The target is the sulfur carrier protein ThiS from Actinomycetes.

Target sequence: MNDTKAPLILNGQAEAHAELSVLELIRRETGLALGADGRTAEGTSPGLAAAVNDEVVPRSAWAGTPLQPGDRIELLSAVQGG

Starting antibody Fv, numbered sequentially along each chain: VH: QVQLQESGPGLVKPSETLSLTCTVSGFLDRGHYIHWVRQAPGKGLEWLGVINLDGVPAYNTPFTSRLTISVDTSKNQFSLKLSSVTAADTAVYYCAREGKGVIDHWGQGTLVTVSS VL: EIVLTQSPDFQSVTPKEKVTITCRASQSVGTYLHWYQQKPDQSPKLLIKHASTLESGIPSRFSGSGSGTDFTLTINSLEAEDAATYYCQQSNSTPWTFGQGTKLEIK

Structure prediction before any mutation:
Amino acid sequence: MNDTKAPLILNGQAEAHAELSVLELIRRETGLALGADGRTAEGTSPGLAAAVNDEVVPRSAWAGTPLQPGDRIELLSAVQGG
Amino acid sequence: QVQLQESGPGLVKPSETLSLTCTVSGFLDRGHYIHWVRQAPGKGLEWLGVINLDGVPAYNTPFTSRLTISVDTSKNQFSLKLSSVTAADTAVYYCAREGKGVIDHWGQGTLVTVSS
Amino acid sequence: EIVLTQSPDFQSVTPKEKVTITCRASQSVGTYLHWYQQKPDQSPKLLIKHASTLESGIPSRFSGSGSGTDFTLTINSLEAEDAATYYCQQSNSTPWTFGQGTKLEIK
């Protein structure tokens, strides 16, 4: 119980909690080199929506939204690519 | 525990292609990125670009036509190629590891001189 | 692109004094501003991340503050080993950019 934080639930799959913001989760999941403003090197937005516990987190808030133990995160993408 | 080491020729002729390799030992996962940064002698640091472990690069705008960054994950090696070099490309070239938006480890750097 | 302007460009400092270096961003970078130390003939070394978080292994005489556009690196009671060039760097927007550097020398 001493890795004791409730797991994150990402798109319905549990994983160990990590000290991440929504932005850092998105960078990890997409591999895109996003700045803290959530933009690509070309200045465009990824085609991605994020919700934490059923509340949408807008791109402008991704870097400032830490994930909490037990958070449920949905990442929905119209454009997935590498 | 993470170590990065740049290697490549120290002298490159004008108009040719500068080619460098960064060998990374220690922990890398999909949350990590390898950046390339250069420093002309006596000058400041200039960000060139970045690549993830899946080989997806992004480049600083002035370099998009000349710069290629790539990875060979079977060798833990990252490569930089800069074409059509001039004396202005003379610099120490660094590779560096980034995690969670912070560059936390730097290679020792390698000097590349562009001269005839 | 976000331009970072450091002040001063150069400072000659007596040991044990307090040193303050500023970094001003051309537009807000939130807290996504980091400080590096570079000694002669060495690679840069991370000192402060996210404006104010001291990197592990860095002496407590170093501190950082600020958010948005105005940031400060403070060296409280300078030591001879602190002679170096200091750079701020922002990770808010791609391309990532560095300040022009502040060179500290010991009197």

All structures and binding effects described here are computed, not measured.

The first design carries heavy Lys100Phe in CDR-H3. The starting Fv, which serves as the template, has no reliably modelled position on the target, so the lysine's contacts are unknown. The variant seems, by prediction, to bind less strongly than the template. Its position is also uncertain, and no contact explains the loss.

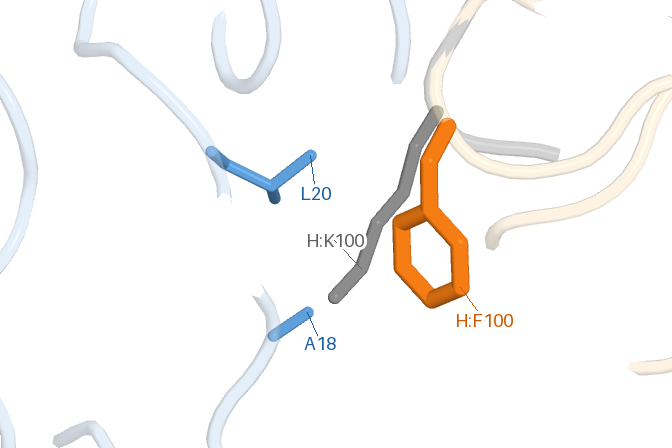
Heavy Lys100Phe near target Ala18 and Leu20, with the old binder overlaid on the new pose (old side chain gray, new orange, target residues blue). Dashes in these pictures mark polar contacts in a single prediction; the discussion ignores those that don't recur across predictions.

Heavy Tyr33His, in CDR-H1, puts a smaller, more polar ring in place of a tyrosine whose partners are likewise unknown. The predicted result is poorer binding. The model again settles on no clear arrangement, leaving the cause open.

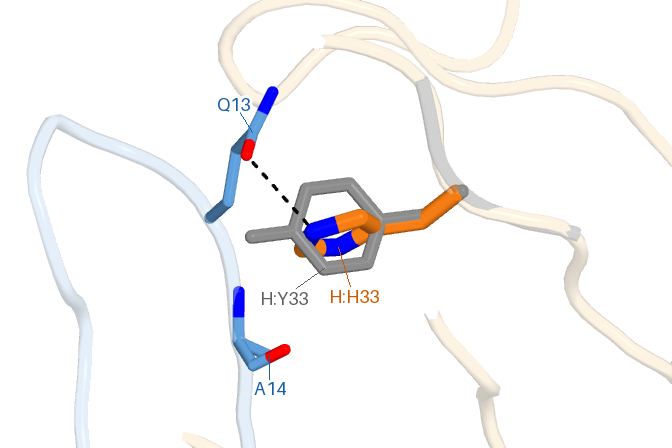
Heavy Tyr33His near target Gln13 and Ala14, with the old binder overlaid on the new pose.

Heavy Gly101Lys adds a long, positive side chain to CDR-H3, where the glycine has no assignable contacts. This variant is expected to bind less tightly than the template. It cannot be placed reliably either, and the starting Fv remains the template.

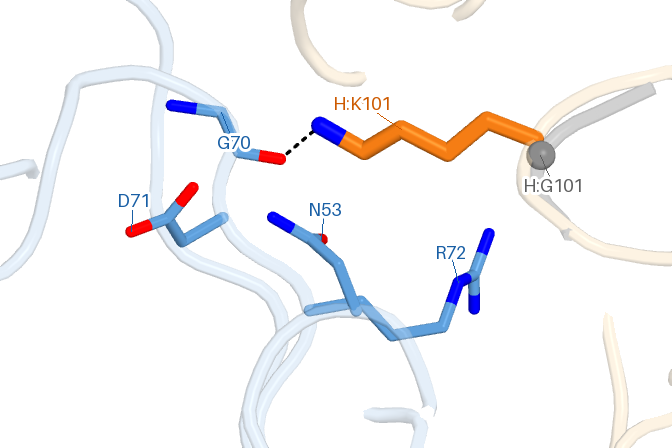
Heavy Gly101Lys near target Asn53, Gly70, Asp71 and Arg72, with the old binder overlaid on the new pose.

Heavy Tyr33Phe removes only the hydroxyl from the unplaced CDR-H1 tyrosine. The computation ranks this design above the template. The complex is now well defined, with the phenyl ring lying against target Arg27, Gly31, Leu32 and Ala33. This patch probably suits a nonpolar ring better than tyrosine or histidine, whose polar groups are costly to bury without a partner. The design becomes the template.

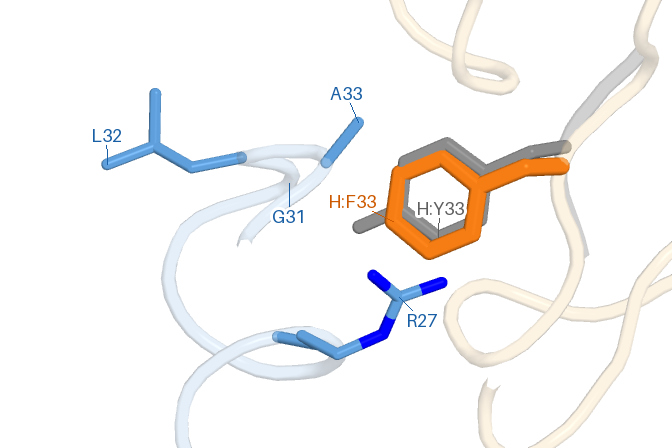
Heavy Tyr33Phe with target Arg27, Gly31, Leu32 and Ala33.

Heavy Phe33Met replaces the ring on that patch with a flexible, still nonpolar chain. Predicted binding worsens sharply. The Fv no longer has a dependable placement, which suggests that the site needs the flat, rigid shape of the ring as well as its hydrophobicity.

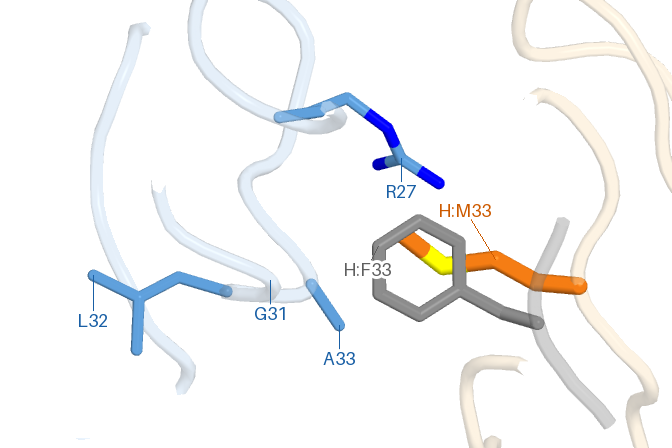
Heavy Phe33Met with target Arg27, Gly31, Leu32 and Ala33.

Heavy Gly101Lys is next made on the Phe33 template, where the glycine just grazes target Arg27. In the model, the variant appears to bind far less strongly. No reliable complex emerges, but repulsion between the lysine and target Arg27 is a plausible cause.

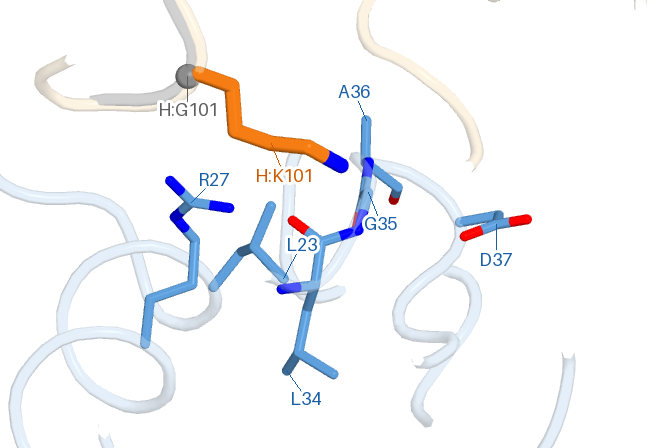
Heavy Gly101Lys overlaid on the earlier design's pose, with target Leu23, Arg27, Leu34, Gly35, Ala36 and Asp37.

Heavy Lys100Glu reverses the charge of a residue that hydrogen-bonds to the backbone of target Glu19 and rests against target Glu24. The computed outcome is much poorer binding. The new contacts cannot be assigned. A carboxylate cannot stand in for the lysine's amine as a hydrogen-bond donor, and target Glu24 probably repels it.

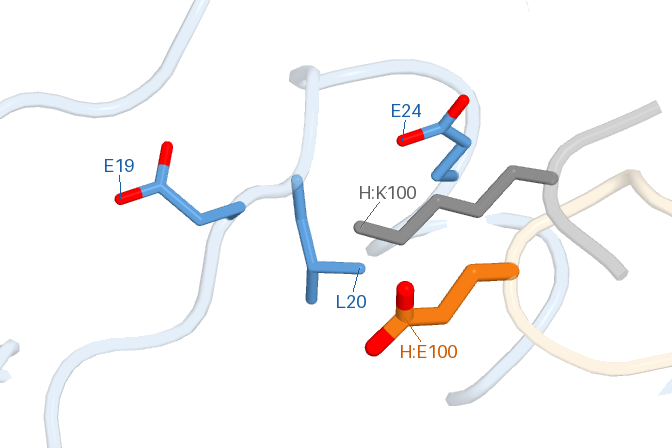
Heavy Lys100Glu with target Glu19, Leu20 and Glu24.

Heavy Lys100Phe, now on the Phe33 template, substitutes an uncharged ring for the same lysine beside target Glu19 and Glu24. The variant is predicted to bind far less tightly. Its placement is again uncertain. Since a neutral residue also fares badly, the lysine's charge or hydrogen bond seems to matter, although the ring's bulk may contribute.

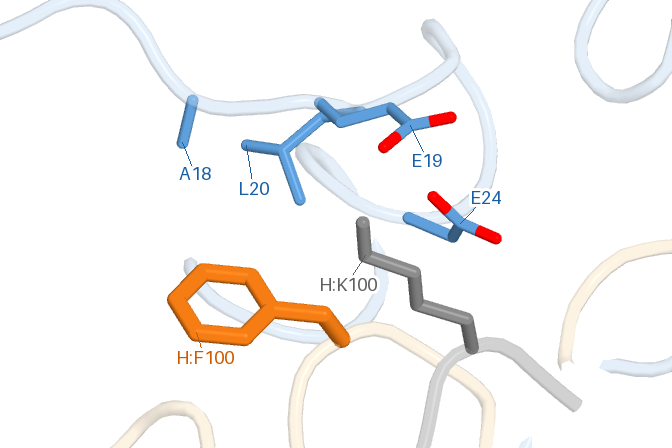
Heavy Lys100Phe with target Ala18, Glu19, Leu20 and Glu24.

Light Asn92Asp, in CDR-L3, alters a residue whose backbone hydrogen-bonds to the backbone of target Ala36 and Asp37. The prediction puts this design far below the template. The complex loses its defined arrangement. The two side chains are nearly the same shape, so the likely cause is the new negative charge near target Asp37.

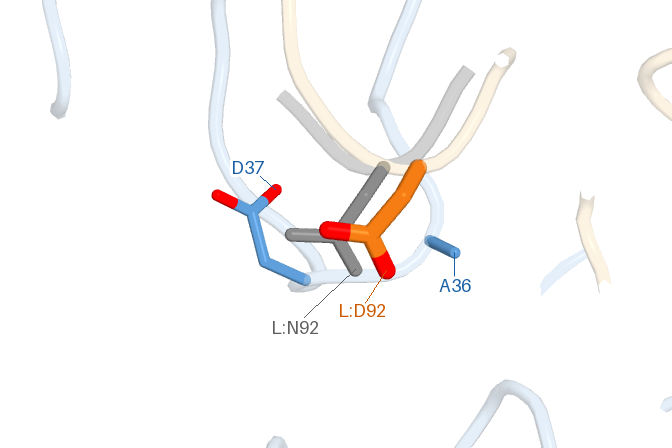
Light Asn92Asp with target Ala36 and Asp37.

Light Thr94Leu, also in CDR-L3, replaces a threonine that hydrogen-bonds to the backbone of target Thr40 and Ala41 and sits against the latter. Modelled binding improves greatly. The leucine gives up those hydrogen bonds and nestles against target Leu34, Thr40 and Ala41. Burying nonpolar surface against Leu34 apparently outweighs the loss of polar contacts that water can also supply. The mutation joins heavy Phe33 in the template.

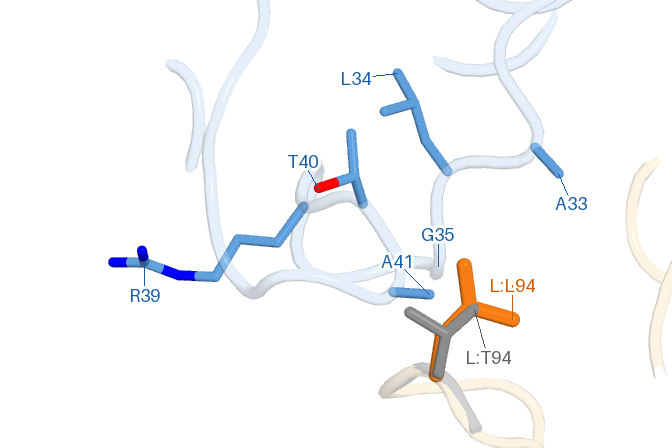
Light Thr94Leu with target Ala33, Leu34, Gly35, Arg39, Thr40 and Ala41.

Heavy Phe33Leu exchanges the ring covering target Arg27, Gly31, Leu32 and Ala33 for a branched aliphatic group. The calculation suggests that this variant binds much less strongly than the template. The leucine reaches only Arg27. Heavy Val50 also loses contact with target Ala33, and heavy Lys100 loses its hydrogen bond to target Glu19, while heavy Arg30 gains one to the backbone of target Arg28. As with methionine, a nonpolar chain seems unable to replace the ring, which may also help seat the neighboring loops.

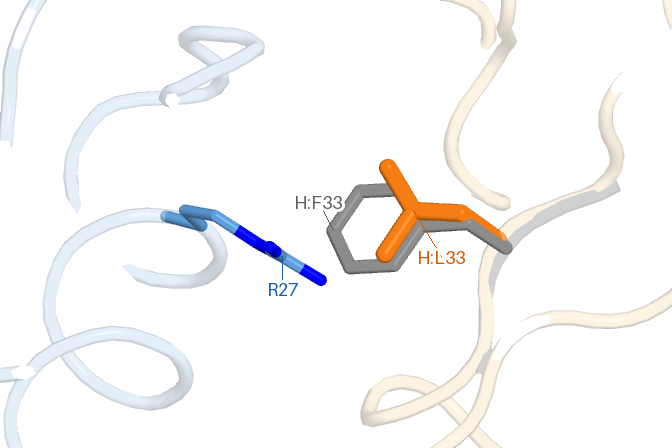
Heavy Phe33Leu with target Arg27, with the old binder overlaid on the new pose.

Heavy Gly101Leu introduces a nonpolar side chain where the glycine makes only glancing contact with target Arg27. The predicted effect is improved binding. The leucine meets target Leu23, Arg27, Gly35 and Ala36. It probably fills space that glycine leaves empty, without the positive charge that lysine brings. This design becomes the template.

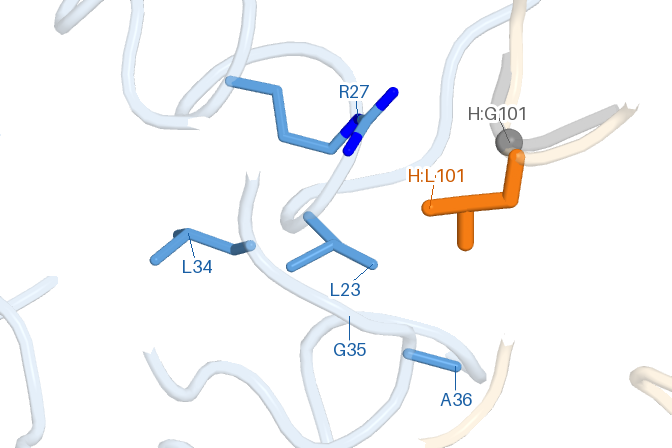
Heavy Gly101Leu with target Leu23, Arg27, Leu34, Gly35 and Ala36.

Light Asn92Tyr places a large ring on the residue that pairs, backbone to backbone, with target Ala36 and Asp37. The variant is expected to bind about as tightly as the template. The hydrogen bonds persist, presumably because they need no particular side chain, and the tyrosine also leans on both target residues without evident benefit. The template keeps asparagine.

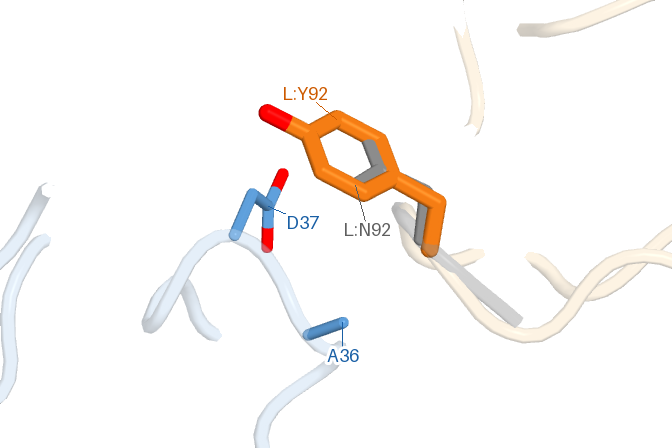
Light Asn92Tyr with target Ala36 and Asp37.

Heavy Lys100Asp puts a short acidic residue in place of the lysine that engages the target's Glu19 backbone and Glu24. The computation places it below the template. The aspartate still touches Glu24, bringing like charges together, and the bond to Glu19 is gone. Elsewhere, light Tyr32 gains a hydrogen bond to the backbone of target Ala63, while heavy Arg30 loses both a salt bridge with target Glu29 and an unfavorable approach to target Arg28. These shifts complicate the reading, but a preference for a positive hydrogen-bond donor fits the glutamate and phenylalanine results too. Lysine is retained.

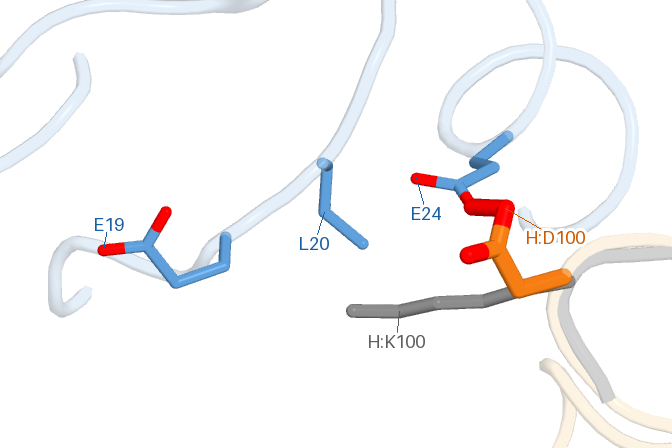
Heavy Lys100Asp with target Glu19, Leu20 and Glu24.

Light Asn92Met gives a flexible, nonpolar side chain to the position that bonds with the backbone of target Ala36 and Asp37. Predicted binding holds at about the template's level. The methionine keeps those bonds and lies against both residues, and light Tyr32 gains a hydrogen bond to the backbone of target Ala63. The added contacts bring no clear advantage, consistent with a position that works mainly through its backbone. The mutation is not carried forward.

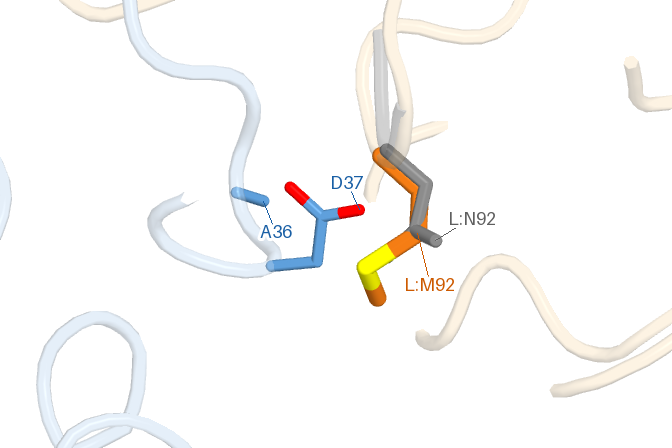
Light Asn92Met with target Ala36 and Asp37.

The best design overall combines heavy Tyr33Phe, heavy Gly101Leu and light Thr94Leu. It is predicted to bind far better than the starting Fv, and its interface is modelled with confidence.

Final sequence: VH: QVQLQESGPGLVKPSETLSLTCTVSGFLDRGHFIHWVRQAPGKGLEWLGVINLDGVPAYNTPFTSRLTISVDTSKNQFSLKLSSVTAADTAVYYCAREGKLVIDHWGQGTLVTVSS VL: EIVLTQSPDFQSVTPKEKVTITCRASQSVGTYLHWYQQKPDQSPKLLIKHASTLESGIPSRFSGSGSGTDFTLTINSLEAEDAATYYCQQSNSLPWTFGQGTKLEIK

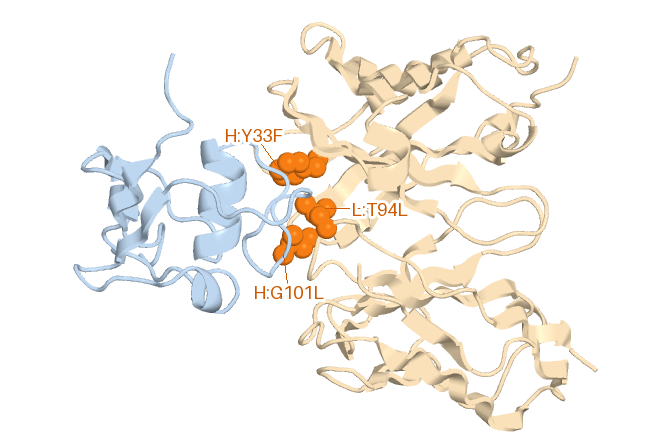
The final complex, with the target pale blue, the binder pale orange, and heavy Phe33, heavy Leu101 and light Leu94 as orange spheres.

Against ThiS, the predictions favor well-fitted nonpolar side chains over the helix around target Arg27 and the loop that follows it. These are phenylalanine at heavy 33, on target Arg27 and Gly31 to Ala33; leucine at heavy 101, against target Leu23, Arg27, Gly35 and Ala36; and leucine at light 94, against target Leu34, Thr40 and Ala41. Beside them, lysine is preferred at heavy 100, facing target Glu19 and Glu24. Light 92 contributes backbone hydrogen bonds and accepts the uncharged asparagine, tyrosine or methionine.

Other modelled contacts are untested by mutation. They include salt bridges from heavy Glu98 to target Arg27 and from heavy Arg30 to target Glu29, and hydrogen bonds from heavy Asn52, light Ser91 and light Ser93 to target Gly31, Ala36 and Asp37, respectively.

The predictions disfavor polar rings or non-aromatic chains at heavy 33, and phenylalanine at heavy 100. They also argue against charges that match the nearby target surface: an acid at heavy 100 near target Glu24, aspartate at light 92 near target Asp37, and lysine at heavy 101 near target Arg27.